Engineer: The target is a ClpX-type ZB domain-containing protein from Planctomycetota, possibly just one domain of it.

Target sequence: MAPMQRNENGQVVISCDFCGTDWDQVRPMIEGHRGSVICLDCVKQAIADESAPPSQYSCTMCIRDQLPTKLKQWEPSPRPPAANPTAIICHDCLQQASQAFHRDNDVPWSKPQ

Starting nanobody, numbered sequentially along the chain: QVQLVETGGGLVQPGGSLRLSCTASGFTFSTRMMTWYRQAPGKQRELVAVITSRDLSTNYTDSVRGRFTISRDNTKNMVYLQMNSLKPEDTAVYYCNVLGISSWGQGTQVTVSS

Predicted structure:
């Protein structure tokens, strides 16, 4: 499990759990529980690609593990090597992250209808 | 509109202490990770400390670990940096920021000089 904030070569590094890309002081990102992080690019991919879960899972962003299997979820496919190897986002958290980006005046993106 | 206002900087002797404050607005503070950066003259801005919003876990660059403490008050929309045992190499403009937001405040100057 890659920590979202970690120390590399004496410097603090924050990375998206879902793609492993480091925060560069520009790219939009949202925190979940336990310091989990999702970037806008991953939110865009998740909206397009979310699907029914194959089985019970834990959501990286909210840490719940008793999620309804009727609701969609997303994990990166293929999973980048630098990403958190178990990162999955539930539908509820995806909607919340989408809404947070949509409401953010500094982010040039709007939630799809 | 995100607004970040840093205060508490000043001139201090080596070994001294300062406490920086940051007032934040324009976003939901209590759900967002907060950070402190610093920028010394002629250097790139570096991430110094981070604090999560929910479990309040922290991380620091090695050069400040054990000397600096980041904290937050979600009821006041404030983040703080307690800086102890200050060294001349800590001299910089200090900025607070929100993870994933590119807007910056004016910063607050910290000068450590004998």
């Amino acid at each position: 499990m890659a920590p979202m904030q970690r120390n590399e070569n004496g410097q603090v590094v924050i990375s998206c759990d879902f793609c492993g890309t480091d925060w560069d002081q520009v790219r939009p990102m949202i925190e979940g529980h336990r310091g989990s992080v999702i970037c806008l690019d991953c939110v865009k991919q998740a909206i397009a690609d979310e699907s029914a879960p194959p089985s019970q899972y834990s959501c990286t962003m909210c840490i719940r593990d008793q999620l309804p299997t009727k609701l969609k979820q997303w994990e990166p496919s293929p999973r980048p090597p630098a990403a958190n190897p178990t990162a999955i986002i539930c539908h509820d958290c995806l909607q919340q992250a989408s809404q947070a980006f949509h409401r953010d005046n500094d982010v040039p993106w709007s939630k799809p209808q | 509109q995100v607004q970040l206002v840093e205060t508490g900087g000043g001139l201090v002797q080596p070994g001294g202490s300062l406490r920086l404050s940051c007032t934040a607005s324009g976003f939901t503070f209590s759900t967002r990770m907060m950070t402190w950066y610093r920028q010394a003259p002629g250097k790139q801005r570096e991430l110094v400390a981070v604090i999560t919003s929910r479990d309040l876990s922290t991380n620091y660059t090695d050069s400040v670990r054990g000397r600096f403490t980041i904290s937050r008050d979600n009821t006041k929309n404030m983040v703080y940096l307690q800086m102890n045992s200050l060294k001349p190499e800590d001299t910089a403009v200090y900025y607070c920021n929100v993870l994933g937001i590119s807007s910056w405040g004016q910063g607050t100057q910290v000068t450590v000089s004998s």

Analyst: All structures and binding outcomes here are computed predictions, not measurements.

Engineer: The first mutant is Thr52Arg, in the binder's CDR2, where threonine only grazes the target's Gln5, Glu31 and Gly35. What happens?

Analyst: The modelled interaction gets weaker. Arginine lies against all three and hydrogen-bonds to Gln5 and the Gly35 backbone. The binder's Val50 gains contact with target Val12, while its Leu47 loses target Ile14. The new bonds may not repay the cost of confining a long, charged side chain.

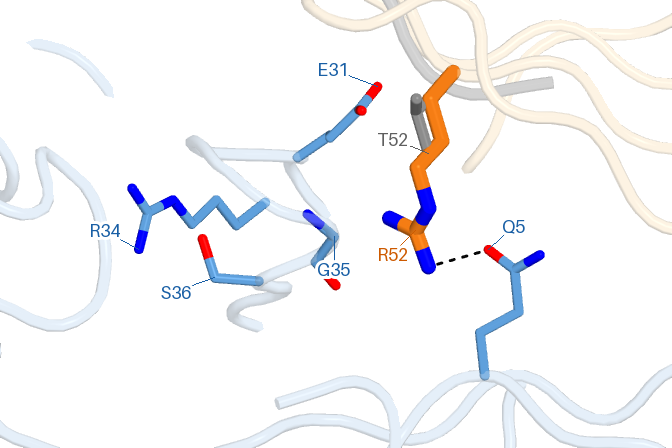
Thr52Arg near target Gln5, Glu31 and Gly35, with the old side chain gray, the new one orange and target residues blue. Only one of the repeated predictions is pictured each time, with dashes for its possible hydrogen bonds; only those that persist from model to model count as bonds in the text.

Engineer: What about Thr52Ile, which keeps that lightly touching threonine's branched shape but drops its hydroxyl?

Analyst: This also weakens the modelled interaction. Isoleucine rests against target Gln5 and Gly35, but the binder's Trp104 loses contact with target Gln25. A larger, nonpolar group may sit poorly in these polar surroundings.

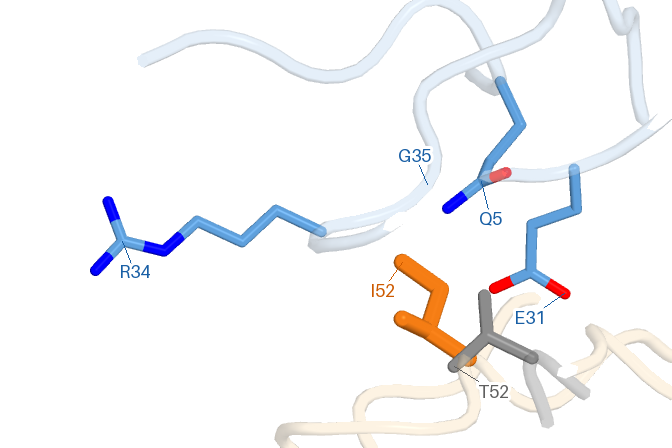
Thr52Ile with target Gln5, Glu31 and Gly35.

Engineer: And Thr52Asp, putting an acid in the same spot?

Analyst: The modelled interaction is weaker, and the mutant cannot be placed reliably, so it has no contacts to interpret. Repulsion from target Glu31 is conceivable, but all three replacements lose ground, which suggests a preference for something small and neutral. Thr52 stays.

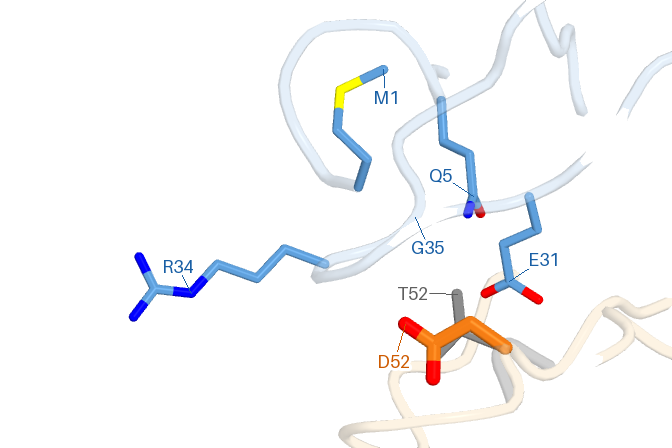
Thr52Asp with target Gln5, Glu31 and Gly35.

Engineer: Next is Gly100Asn in CDR3. The glycine brushes the target's Trp23 and its stretch from Val26 to Met29.

Analyst: The swap gives a weaker modelled interaction. Asparagine touches target Met29 and hydrogen-bonds to target Asp104, while the binder's Trp104 loses target Gln25. Glycine may allow a close approach or a backbone shape that a side chain disturbs.

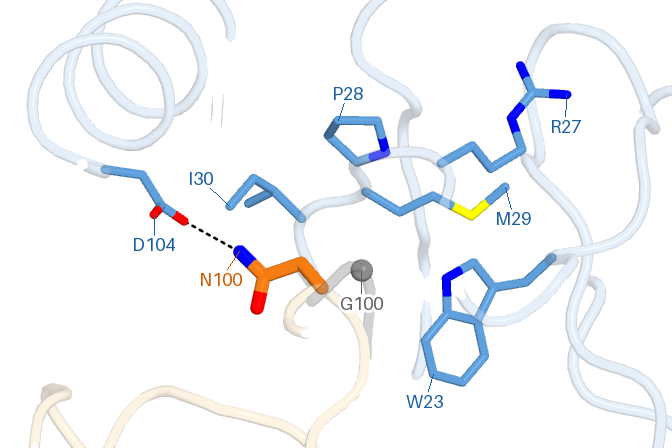
Gly100Asn with target Trp23, Pro28, Met29 and Asp104.

Engineer: How does Ile101Leu fare? That CDR3 isoleucine has only faint contact with target Trp23, Gln25, Asp104 and Asp106.

Analyst: The modelled interaction is essentially unchanged, and the reference keeps isoleucine. Leucine skims the same residues plus target Val107. Such a loosely engaged position probably cannot distinguish two similar hydrophobic shapes.

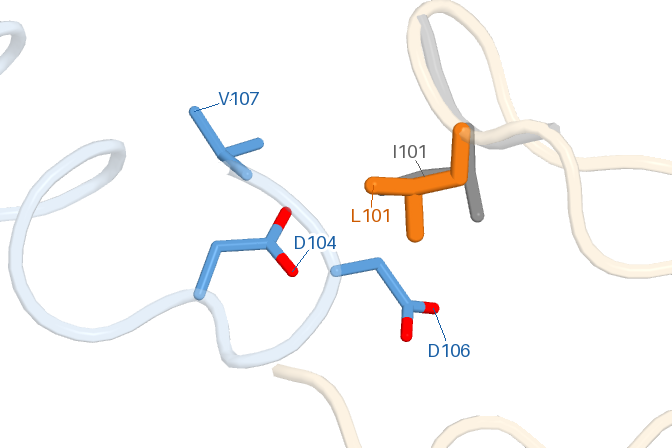
Ile101Leu with target Asp104, Asp106 and Val107.

Engineer: Back at the glycine beside the target's Val26 to Met29 stretch, what does Gly100Asp do?

Analyst: It makes the modelled interaction weaker. Aspartate meets target Pro28 and Met29 but brings its negative charge near target Asp104. The binder's Asn59 gains target Val12, and its Trp104 again loses target Gln25. Repulsion may contribute, though neutral asparagine also does worse, so having a side chain at all could be the problem.

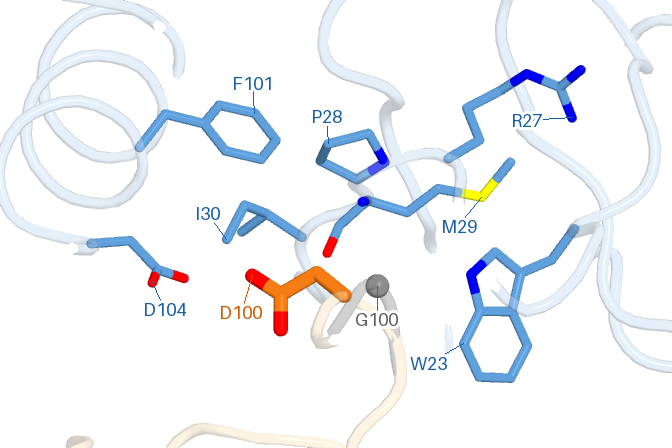
Gly100Asp with target Pro28, Met29 and Asp104.

Engineer: Then comes Ser102Pro, also in CDR3. The serine just reaches target Gln25 and Val26.

Analyst: The modelled interaction gets stronger, and this mutant becomes the reference. Proline settles against target Val26, and the binder's Gly100 forms a backbone-to-backbone hydrogen bond with target Met29. The binder's Val50 gains target Ile14, although its Leu99 loses Met29. Proline's ring restricts the backbone, so it plausibly holds the loop in a shape that suits the target.

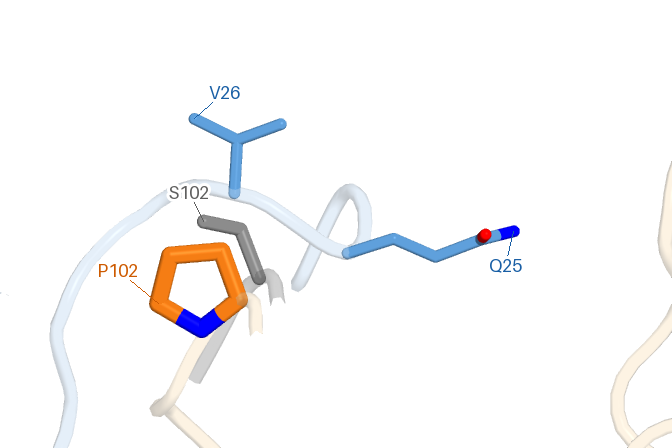
Ser102Pro with target Gln25 and Val26.

Engineer: On that reference, what about Gly100Glu, replacing the glycine that now bonds to target Met29?

Analyst: A weaker modelled interaction results. Glutamate keeps the backbone bond and touches target Ile30, but sits near the like charge of target Asp104. The binder's Leu47 and Thr61 gain hydrogen bonds to target Gln11, and Thr61 another to the Val12 backbone. However, the binder's Arg32 loses its bond to the Met29 backbone, and its Met33 loses target Gly35. Again the position seems to prefer no side chain, with charge a possible extra penalty.

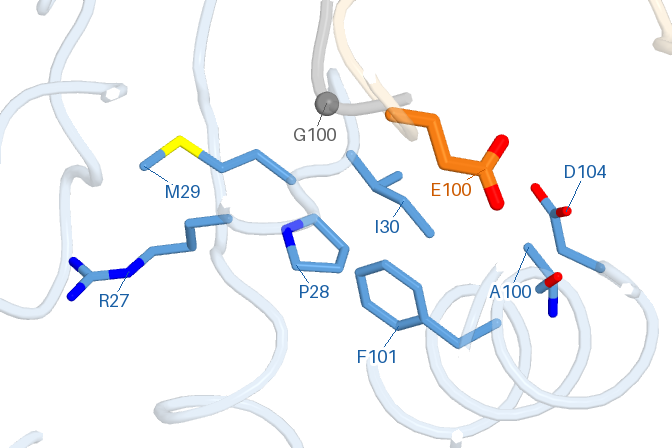
Gly100Glu with target Met29, Ile30 and Asp104.

Engineer: Thr58Ile changes a CDR2 residue with no lasting hold on the target. Does it matter?

Analyst: Yes, the modelled interaction weakens. Isoleucine makes no consistent contact either, but the binder's Arg54 loses a hydrogen bond to the backbone of target Gly32. Any effect is presumably indirect, perhaps through the shape of CDR2.

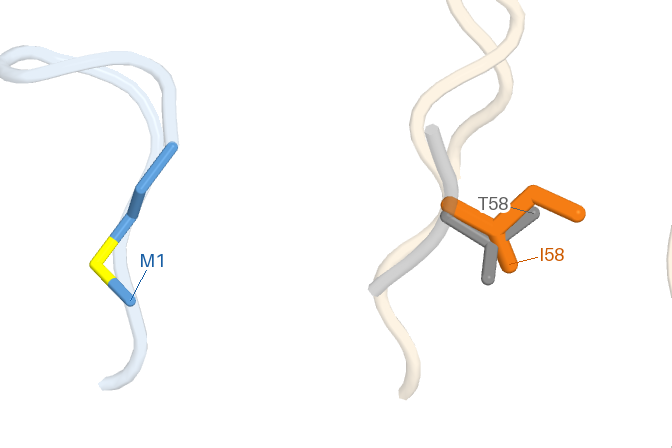
Thr58Ile with target Met1.

Engineer: What follows from Pro102Arg, replacing the proline that rests against target Val26?

Analyst: The modelled interaction becomes weaker, so proline stays. Arginine still touches Val26, and the binder's Leu99 regains target Met29, but its Arg32 and Gly100 both lose their hydrogen bonds to the Met29 backbone. That fits the idea that proline helps by shaping the loop, since touching Val26 is not enough.

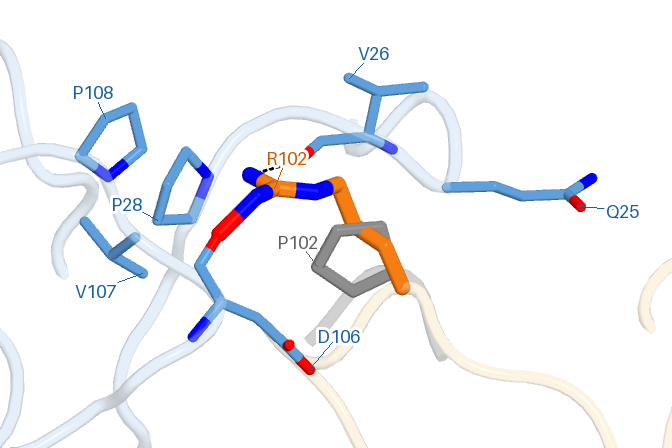
Pro102Arg with target Gln25, Val26 and Asp106.

Engineer: Next is Val98Thr, a CDR3 swap of similar size. The valine has only marginal contact with target Trp23.

Analyst: Here the modelled interaction gets weaker. Threonine is just as marginal against Trp23, but elsewhere the binder's Arg32 loses its bond to target Met29, its Met33 loses target Gly35, and its Val50 loses target Ile14. Valine may support the binding surface from within, a job less suited to a polar hydroxyl.

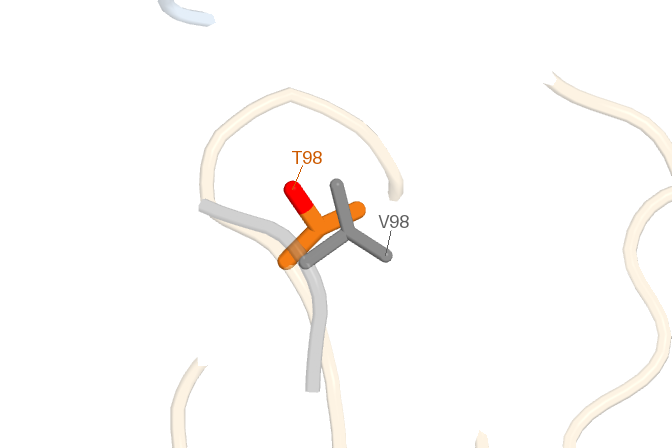
Val98Thr, with no target residue near enough to be drawn.

Engineer: How about Asn59Leu in CDR2? The asparagine hydrogen-bonds to target Asn7 and leans against target Val12.

Analyst: The modelled interaction grows stronger, making this the reference, with Pro102 retained. Leucine spreads across target Met1, Gln5, Arg6 and Val12. The binder's Asp62 gains a hydrogen bond to target Asn7 as its Arg65 loses one, and its Ile101 gains target Asp106. The contact between binder Leu47 and target Ile14 goes, as does the bond between binder Gly100 and target Met29. Broader nonpolar burial probably outweighs those losses, especially as Asn7 still has a partner.

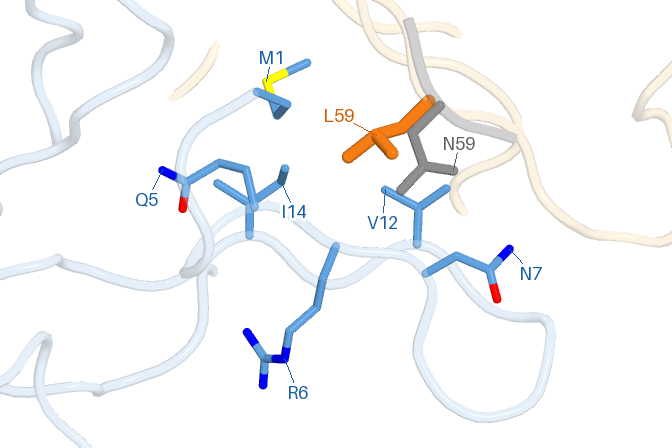
Asn59Leu with target Met1, Gln5, Arg6, Asn7 and Val12.

Engineer: Now Leu99Asp. In the current reference, this CDR3 leucine nestles against target Ile14, Trp23, Met29 and Val37.

Analyst: The modelled interaction gets much weaker, and no dependable binding arrangement emerges. Those target residues form a hydrophobic patch. Aspartate would likely cover less of it and have to shed water with no opposite charge to compensate.

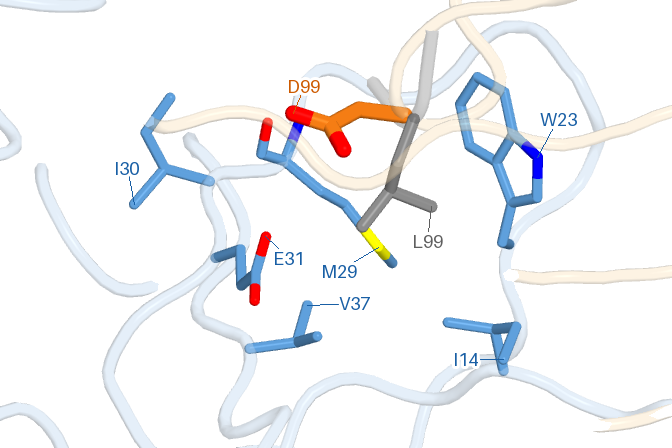
Leu99Asp laid onto the earlier design's pose, with target Ile14, Trp23, Met29 and Val37.

Engineer: What does Arg54Lys do? This CDR2 arginine forms a salt bridge with target Glu31, hydrogen-bonds to the Gly32 backbone and lies against His33.

Analyst: It leaves the modelled interaction about level, and arginine stays in the reference. Lysine keeps only the His33 contact. The two polar links apparently add little overall, perhaps because water competes for them, while either long side chain can lie along the histidine.

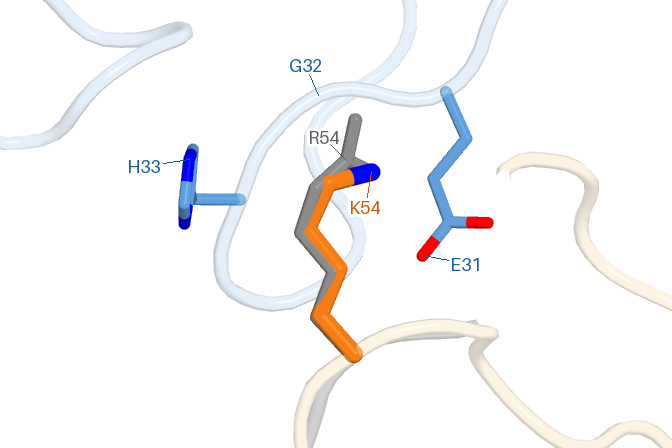
Arg54Lys with target Glu31, Gly32 and His33.

Engineer: And Leu99Glu, a longer acid in place of the leucine on target Ile14, Trp23, Met29 and Val37?

Analyst: The modelled interaction is far weaker, again with no trustworthy placement. Extra length does not rescue the acid, which suggests that this patch cannot accommodate a buried negative charge.

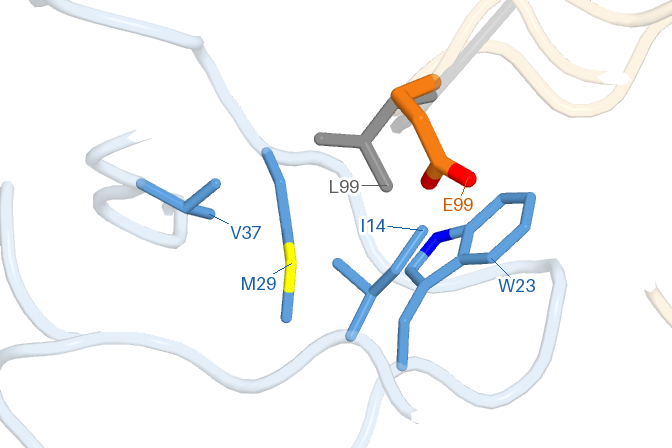
Leu99Glu with target Ile14, Trp23, Met29 and Val37.

Engineer: What about Thr35Ile in CDR1, where threonine makes no persistent target contact?

Analyst: The swap strengthens the modelled interaction and is kept. Isoleucine lightly touches target Ile14 and Trp23, while the binder's Ile101 loses target Asp106 and its Pro102 loses target Val26. It may extend the nonpolar surface facing the patch that binder Leu99 covers, though such light contacts do not fully explain the gain.

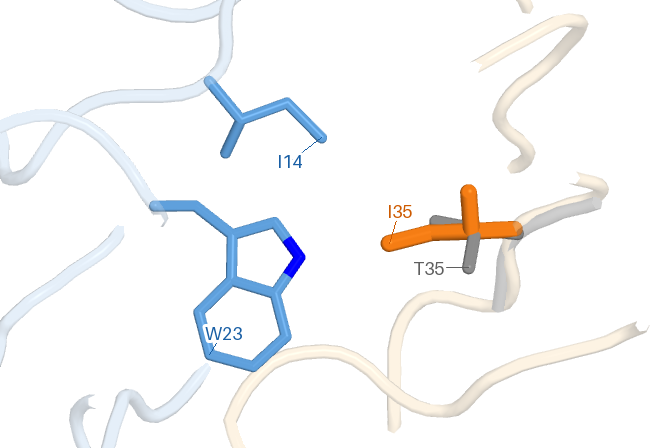
Thr35Ile with target Ile14 and Trp23.

Engineer: Which design comes out best overall?

Analyst: The one carrying Thr35Ile/Asn59Leu/Ser102Pro. Its modelled interaction is much stronger than the starting nanobody's, and its interface is predicted with confidence.

Final sequence: QVQLVETGGGLVQPGGSLRLSCTASGFTFSTRMMIWYRQAPGKQRELVAVITSRDLSTLYTDSVRGRFTISRDNTKNMVYLQMNSLKPEDTAVYYCNVLGIPSWGQGTQVTVSS

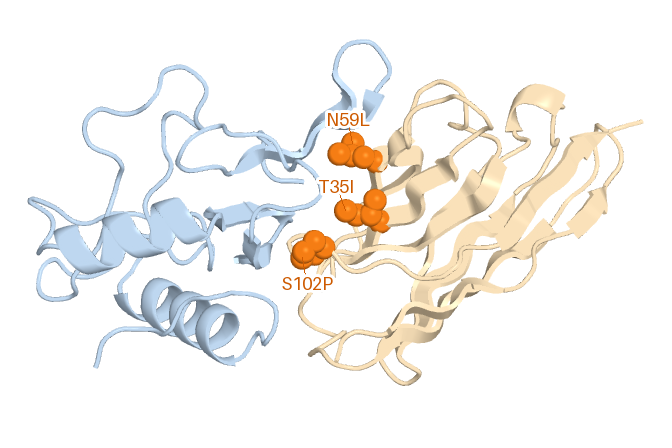
The whole final complex, with the target pale blue, the binder pale orange and side chains that differ from the start as orange spheres.

Engineer: So what does this target want from a binder?

Analyst: The predictions favor hydrophobic cover in two places. Binder Leu99 sits on target Ile14, Trp23, Met29 and Val37, with binder Ile35 at the edge of that patch, and binder Leu59 spans target Met1, Gln5, Arg6 and Val12. Hydrogen bonds surround them, from binder Arg32 to target Met29, binder Met33 and Ser53 to target Glu31, binder Tyr60 and Asp62 to target Asn7, and binder Tyr37 and Arg45 to target Trp23 and Gln25 respectively. Those binder positions are not varied here, so their individual worth is unknown.

Within the binder's CDR3, the predictions favor nonpolar valine at 98, glycine at 100 and a stiffening proline at 102. In CDR2 they prefer threonine at 52 and 58, while 54 tolerates arginine or lysine, just as CDR3's 101 tolerates isoleucine or leucine. They argue most strongly against an acid at 99, and also against adding side chains at 100 or bulk or charge at 52, even when that creates new contacts.